The site posed a problem of mixed chemistry: a patch of leucine, isoleucine, phenylalanine and proline lay beside acidic and amide side chains. A binder had to cover the greasy surface without leaving the polar groups cut off from both water and hydrogen-bond partners. The target was a SIR2-like domain-containing protein from Bacilli, and the binder was a nanobody. All structures and binding effects described here were predicted by a model, not measured in a laboratory.

Target sequence: MNDTNDIERAKAWIEHADAILITASNGLSISEGYHIFANNNDFKEKFKLFNEQLGIQNIVQGLFYNYPSEGMRILFFQTLIKYMITDYSGSSVFYNLKKIIGTKDYFILTSNGDTHFQINKFDKDKIFEIEGNFYNGLYRDFKSIENQQLLFKQFLETYRNKKLVILELGIGKRNTLIKAPIMDLVYNEAVYRYITFNLPQEIYINKNIENQSIAIEGEINKTLKELLK

Starting nanobody: QVQLVESGGGLVQAGGSLRLSCAASGRTFNLYIMGWFRQAPGKERESVAAIYLKLGITHYADSVKGRFTISRDNSKNTVYLQMNSLKPEDTAVYYCAASETSPLMPTREYDYWGQGTQVTVSS

Folding the sequences together gives this model.
Amino acid sequence: MNDTNDIERAKAWIEHADAILITASNGLSISEGYHIFANNNDFKEKFKLFNEQLGIQNIVQGLFYNYPSEGMRILFFQTLIKYMITDYSGSSVFYNLKKIIGTKDYFILTSNGDTHFQINKFDKDKIFEIEGNFYNGLYRDFKSIENQQLLFKQFLETYRNKKLVILELGIGKRNTLIKAPIMDLVYNEAVYRYITFNLPQEIYINKNIENQSIAIEGEINKTLKELLK
Amino acid sequence: QVQLVESGGGLVQAGGSLRLSCAASGRTFNLYIMGWFRQAPGKERESVAAIYLKLGITHYADSVKGRFTISRDNSKNTVYLQMNSLKPEDTAVYYCAASETSPLMPTREYDYWGQGTQVTVSS
């Protein structure tokens, strides 16, 4: 249960921010009903061929599998794109996130490859897909990520010594690809603020930024609504 | 598959400066983080500074913050540690380290280490 004081403090931080940095990982996908680490009914149905022929038991295993043929690899990515992109119709979490951002400048740093930020009309020039997206994997072409990386670094330089608020969406305590460097960034800049949204068991805030941080516990769609009046 | 070679150590008077270099060779495109550690005689090895290569974000130990700067040469696989306002307490063997990240869980320990370079700060 989130403390009312913490919700009001988070609102005040966002209201006074010069810009918002959104960070996202698997927990955001889970909030939309996509469980890429699970051997669930969706996986068993839609990826049956890969389980039966290759022993793949979840989407993540498929993403990093060493396929016996290029045709099999391409088929996996095409199946994944159909499941998570082609058949995807959007979700309310992005509408709520846009309302929280309002008219403020923003940037998105994500390890998700499903392009859901783009599909939900976030500016493609304000997204850094640090591991690429599923199309980059399908076509083995990661050139677009270099430009995304450049734009991200320019965003950070622009907001050095400014009131930057980080909204961390569903990045678990054990995932350090984004979480660890972002906590170091917050530590480096005393005016930065860090608001992390996750389930209680996944919440982690480094001791050295506790005074710059708020944890908001719960499912992301619900907790984003709590920040909106 | 990655080799790290430090250079730039030496003897310097207190208040002086040194610049350490760490050249990485081999299959370096998967490196996620590079950093500097140091070990003084009779002490445990400690982290000094690190840089997250894809993000350009840096980290510093409290004891060196404001005096040391870690940076990267964009045209080479080389990381530098600029050490200013050196103190006798900075005397140590300095090690370069680097790590790749796991797609699922980045390692907490660095995968690759250099041989070390001695820095001695006289009073």

Each trial mutated the parent, meaning the best design so far. Among the residues discussed, those numbered up to 106 belong to the binder, and those from 109 upward to the target.

Trial 1 made L53→R + I57→L in CDR2. L53 had only grazed target Q149 and K153, while I57 rested against L156, P181 and L185. Taken together, the mutations were predicted to strongly disfavor binding. The variant could not be placed reliably on the target. A new charge near K153 or altered branching at position 57 might have been responsible.

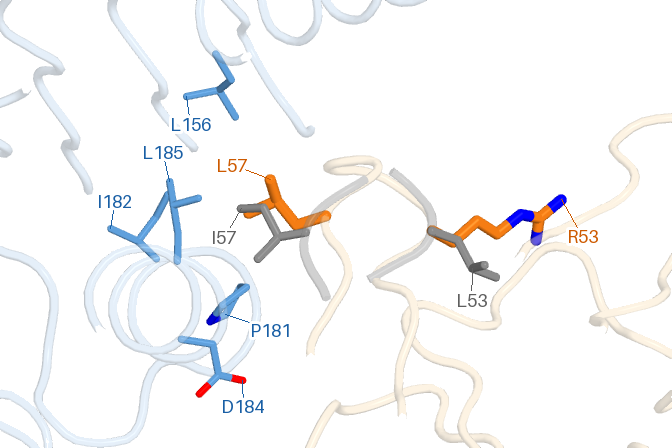
L53→R + I57→L near target L156, P181 and L185, with old side chains in gray, new ones in orange and target residues in blue. Here and below, any dashes link polar atoms that lie close in one sampled model; the description keeps to bonds found in a majority of the models.

Trial 2 tried I57→A + H59→Y. I57 lay on the hydrophobic patch, and H59 touched and hydrogen-bonded to target D184. Versus the parent, the variant was predicted to bind far worse. No dependable binding geometry emerged. Alanine probably left the patch underfilled, and tyrosine may not have reproduced the histidine's bond.

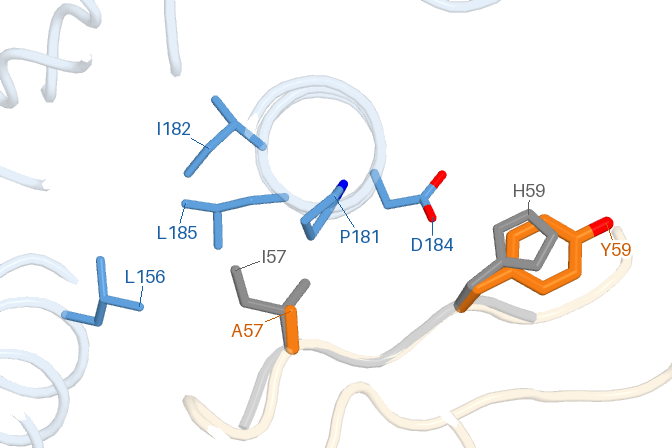
I57→A + H59→Y overlaid on the parent's pose, beside target L156, P181, D184 and L185.

Trial 3 combined Y52→R + L55→P + L104→K. Y52 leaned on target P181 and D184 and hydrogen-bonded to the latter. L55 nestled among L109, F128, I130, F152 and P181, while L104 in CDR3 had no lasting contact. The sequence containing these mutations was modelled as binding much more loosely, and its placement was uncertain. Losing both the aromatic ring and the leucine plausibly stripped CDR2 of much of its packing.

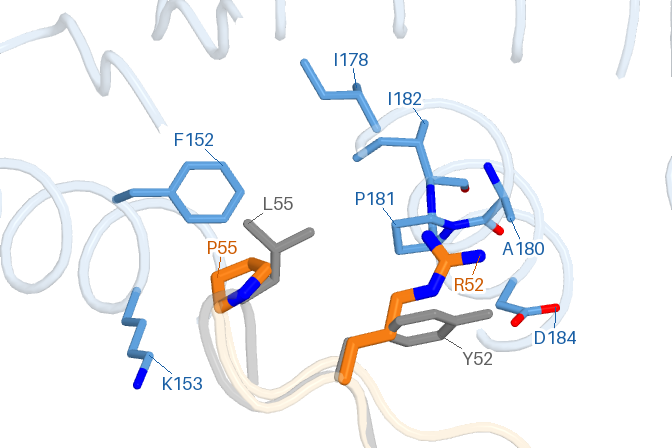
Y52→R + L55→P superimposed on the parent's pose, near target F152, P181 and D184.

Trial 4 introduced Y32→L + L55→I. Y32 in CDR1 lay against target L177 and hydrogen-bonded to its backbone, and L55 occupied the hydrophobic cluster. With these swapped in, the nanobody ended up a stronger predicted binder and became the parent. Its pose shifted: L32 met T176, and I55 met L109, P181 and I182. Binder K54, I57 and H59 gained packing against L177, F152 and N188, respectively, while hydrogen bonds from the T58 backbone to N188 and from D62 to Y187 disappeared. Better overall seating may have outweighed those losses, though neither mutation could be credited alone.

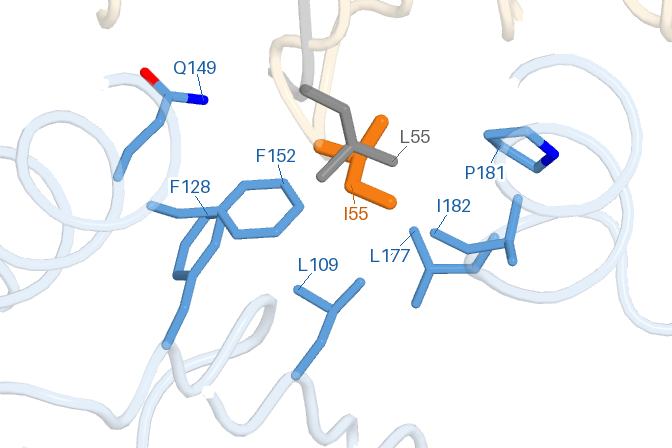
L55→I among target L109, F128, F152, P181 and I182.

Trial 5 made Y52→H + L104→I. Y52 still engaged target P181 and D184, and L104 skimmed A180, D184, Y187 and N206. As a pair, the mutations appeared in the model to disfavor binding sharply. H52 kept the hydrogen bond and the P181 contact but no longer packed against D184. I104 reached M183 and N206, while binder I55 lost I182 and M105 lost N208. This suggested that a hydrogen bond from position 52 was not enough, although I104 may have shared the blame.

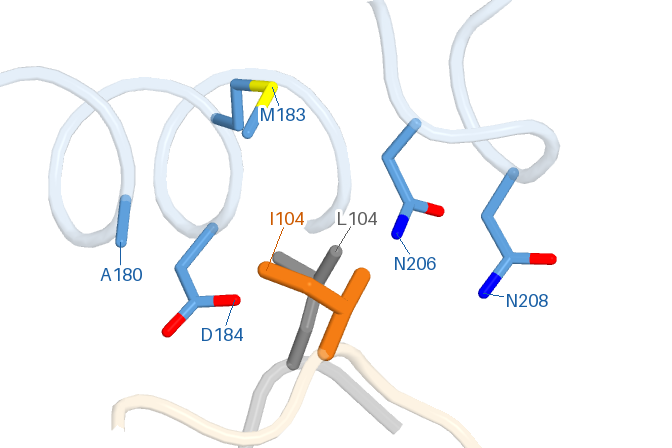
L104→I beside target M183, D184, N206 and N208.

Trial 6 tested K54→Y + L104→Q. K54 formed a salt bridge with target E131, lay along L177 and bonded to Q149 through its backbone; L104 made only glancing contacts. Versus the parent, computed binding was worse. Y54 kept the Q149 and L177 contacts but lost the salt bridge. Hydrogen bonds formed from Q104 to N206 and from H59 to D184, and M105 left N208. The new bonds apparently did not repay the lost charge pair and packing.

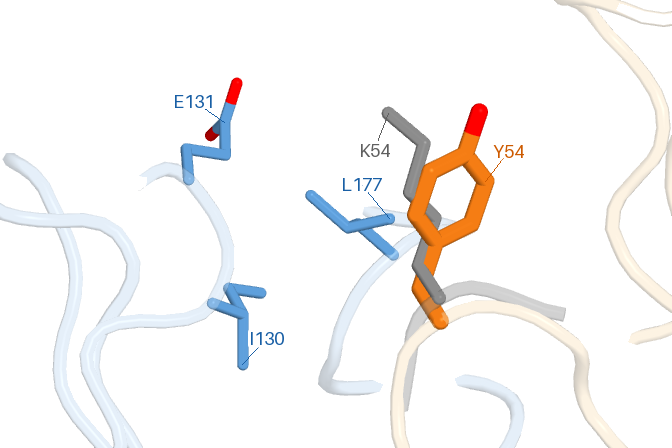
K54→Y next to target I130, E131 and L177.

Trial 7 made I55→L + L104→G. I55 touched target L109, P181 and I182, whereas L104 was only loosely engaged. The resulting sequence bound with roughly unchanged predicted tightness, and the parent was kept. L55 exchanged I182 for I130, G104 brushed D184, and M105 lost N208. Position 55 seemed to accept either isomer, and the leucine at 104 seemed to contribute little.

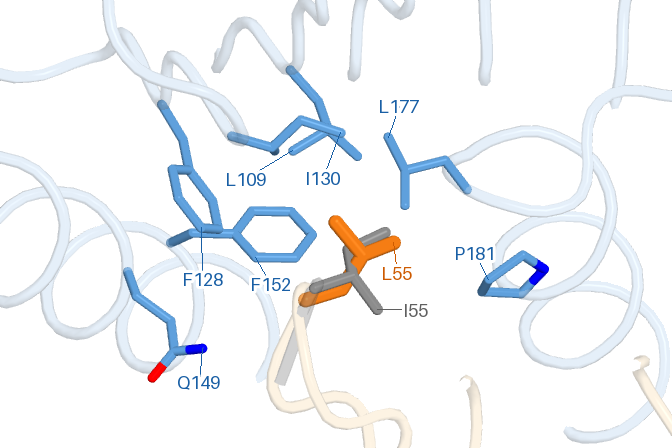
I55→L among target L109, I130, F152 and P181.

Trial 8 combined I55→L + L104→G + M105→D, the added mutation replacing a methionine that rested on target N208. With these swapped in, the design ended up a weaker predicted binder. L55 packed as in trial 7, but neither G104 nor D105 held a stable contact. The comparison with that trial pointed to M105→D, perhaps because a short carboxylate offered little packing and was repelled by target D184.

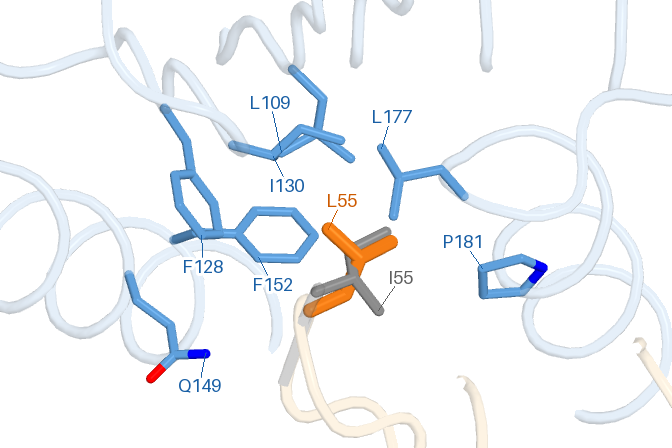
I55→L, one of the trial 8 mutations, near target L109, I130 and P181.

Trial 9 tried Y52→K + L53→V + I57→L. Y52 held target P181 and D184, L53 grazed Q149, and I57 covered F152, L156, P181 and L185. Taken as a set, the mutations were computed to heavily disfavor binding. The model found no trustworthy arrangement of the complex. The result echoed earlier losses involving Y52 and I57, without showing which mattered more.

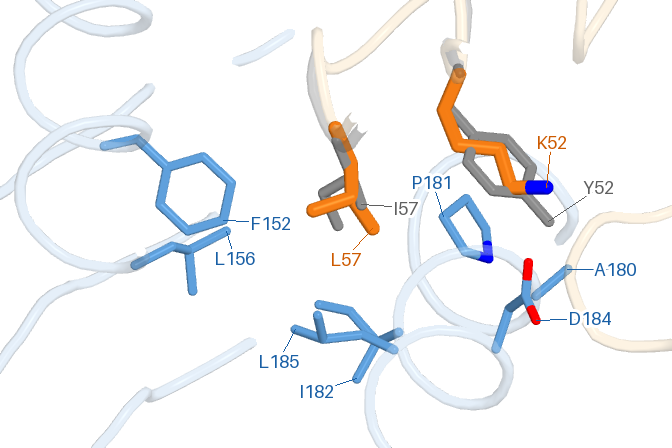
Y52→K + I57→L laid onto the parent's pose, by target F152, P181, D184 and L185.

Trial 10 made L104→G + M105→D, replacing the lightly engaged leucine and the methionine on target N208 while retaining I55. Versus the parent, this was predicted to bind worse. Neither new residue settled on the target, and binder I57 and H59 lost L156 and N188, respectively. Aspartate thus seemed unsuitable with either isomer at position 55.

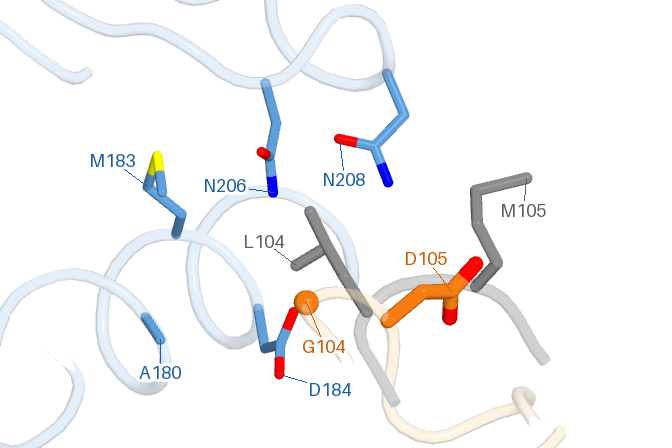
L104→G + M105→D near target D184, N206 and N208.

Trial 11 introduced H59→L + L104→P. H59 now lay against target N188, and L104 skimmed the surface around D184 and N206. The sequence containing both was predicted to bind more tightly and became the parent. L59 packed against D184 and N188, and P104 against N206. In the framework, the Y60 backbone hydrogen-bonded to N188, and K65 to that residue's backbone. I57 took over I182 from I55 and released L156, while M105 stopped packing against N208. Leucine may have let the framework approach the target helix, and proline may have stiffened CDR3.

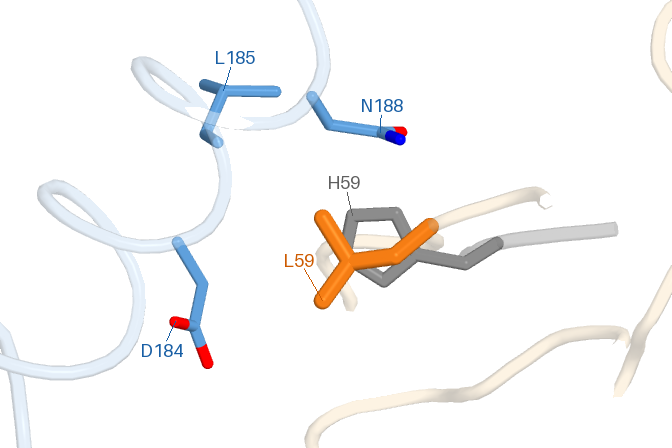
H59→L against target D184, L185 and N188.

Trial 12 tested Y52→M + P103→N. Y52 retained its packing and its bond to target D184, which P103 scarcely reached. These swaps left a much weaker binder in the prediction. M52 still touched P181 and D184 but made no hydrogen bond, and N103 remained peripheral. Binder I57 lost I182, and P106 lost Y187. Alongside trial 5, this suggested that tyrosine suited the site by supplying packing and a hydrogen bond at once.

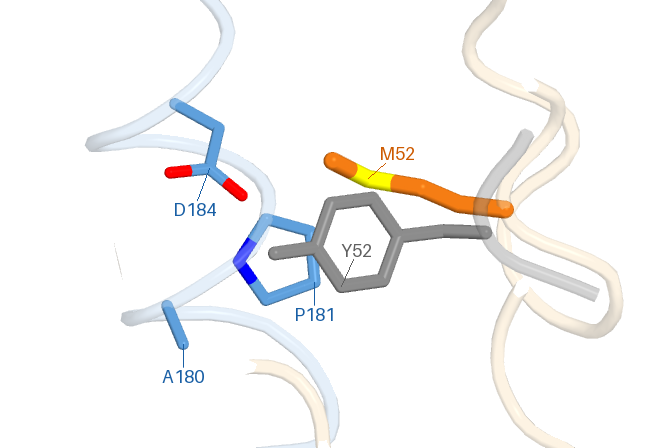
Y52→M beside target A180, P181 and D184.

Trial 13 combined T58→Q + S102→I + M105→H. T58 brushed target R160 and N188, and S102 brushed A180 and D184. M105 by now lay against D184 and Y187, its backbone bonded to D184 and N208. Together, the mutations appeared about binding-neutral in the model and were not carried forward. Q58 stayed marginal, I102 met T176 and A180, and H105 bonded to D184 and touched Y187. K54 regained its salt bridge to E131, but the bond to N208 went, as did the packing of P104 on N206 and P106 on Y187. Gains and losses probably cancelled.

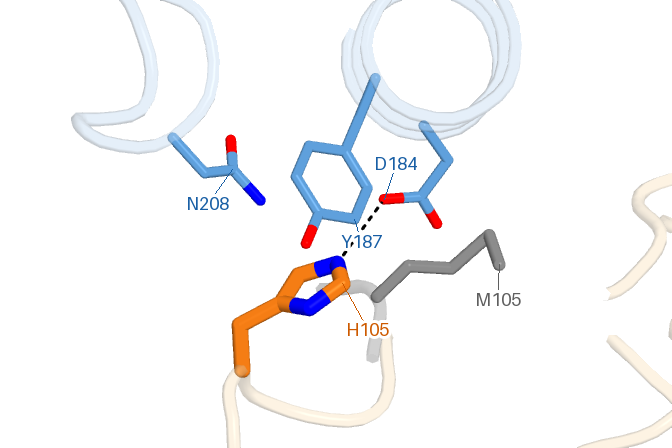
M105→H near target D184, Y187 and N208, with the parent laid onto the new pose.

Trial 14 made S102→L + P103→R + M105→W. S102 and P103 hardly touched the target, while M105 engaged D184, Y187 and N208. Versus the parent, the variant was predicted to bind better, and it became the new parent. L102 packed against T176, R103 only grazed D184, and W105 preserved the methionine's packing and backbone bonds, although P106 lost Y187. The added leucine contact and broad indole ring may have helped, as might a positive charge near D184.

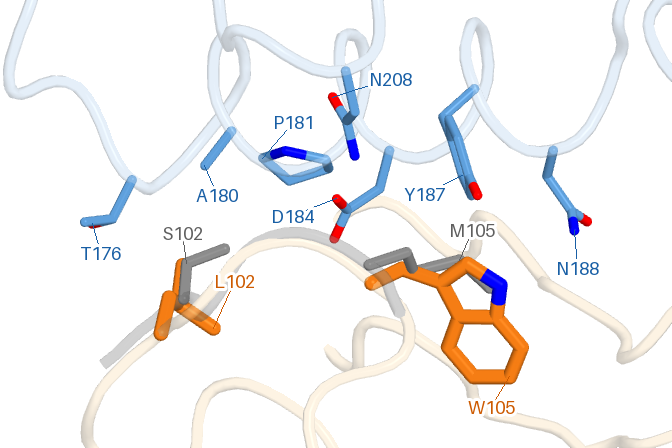
S102→L + M105→W by target T176, D184, Y187 and N208.

Trial 15 tried R103→L + W105→F. R103 lay at the fringe of target D184, and W105 spanned D184, Y187 and N208. The sequence containing this pair was modelled as binding far more loosely. F105 kept its D184 contacts but lost Y187 and the backbone bond to N208; L103 stayed peripheral, and P106 regained Y187. The smaller ring may have failed to hold the loop in place, though removing the arginine's charge could also have mattered.

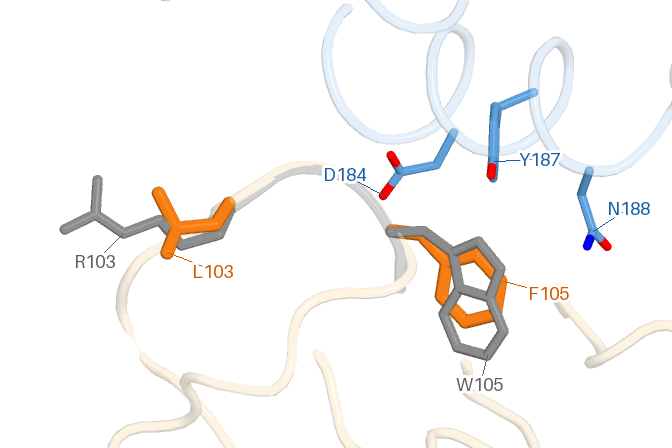
R103→L + W105→F near target D184, Y187 and N188.

The best design overall came from trial 14 and carried Y32→L + L55→I + H59→L + S102→L + P103→R + L104→P + M105→W. It was predicted to bind far better than the starting nanobody, through a confidently modelled interface.

Final sequence: QVQLVESGGGLVQAGGSLRLSCAASGRTFNLLIMGWFRQAPGKERESVAAIYLKIGITLYADSVKGRFTISRDNSKNTVYLQMNSLKPEDTAVYYCAASETLRPWPTREYDYWGQGTQVTVSS

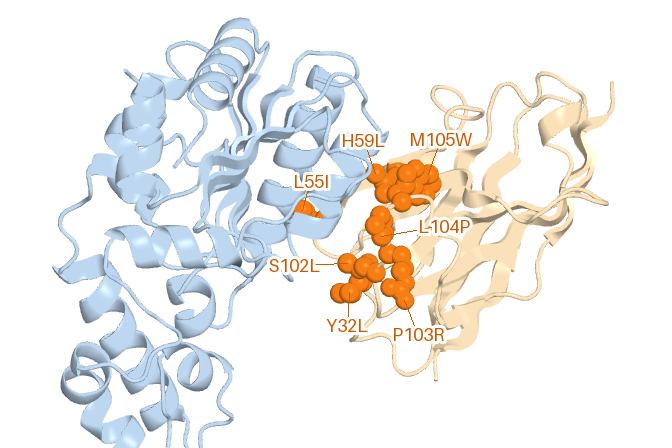
The final complex, with the target in pale blue, the binder in pale orange and side chains changed from the start as orange spheres.

The predictions favored a binder that covered the target's hydrophobic patch around P181 with branched aliphatic side chains from CDR2: isoleucine or leucine at 55, and isoleucine at 57. Beside these, Y52 both packed against and hydrogen-bonded to target D184, K54 lay along L177, and L59 met N188 with support from framework hydrogen bonds. In CDR3, the favored combination placed leucine at 102 against T176, arginine at 103, proline at 104, and tryptophan at 105 against D184 and Y187, with backbone bonds to D184 and N208.

The predictions argued against aspartate at 105. They also disfavored variants that replaced Y52, K54 or I57, put proline at 55, or paired leucine at 103 with phenylalanine at 105, although those changes always came with others and their individual effects remained inferences.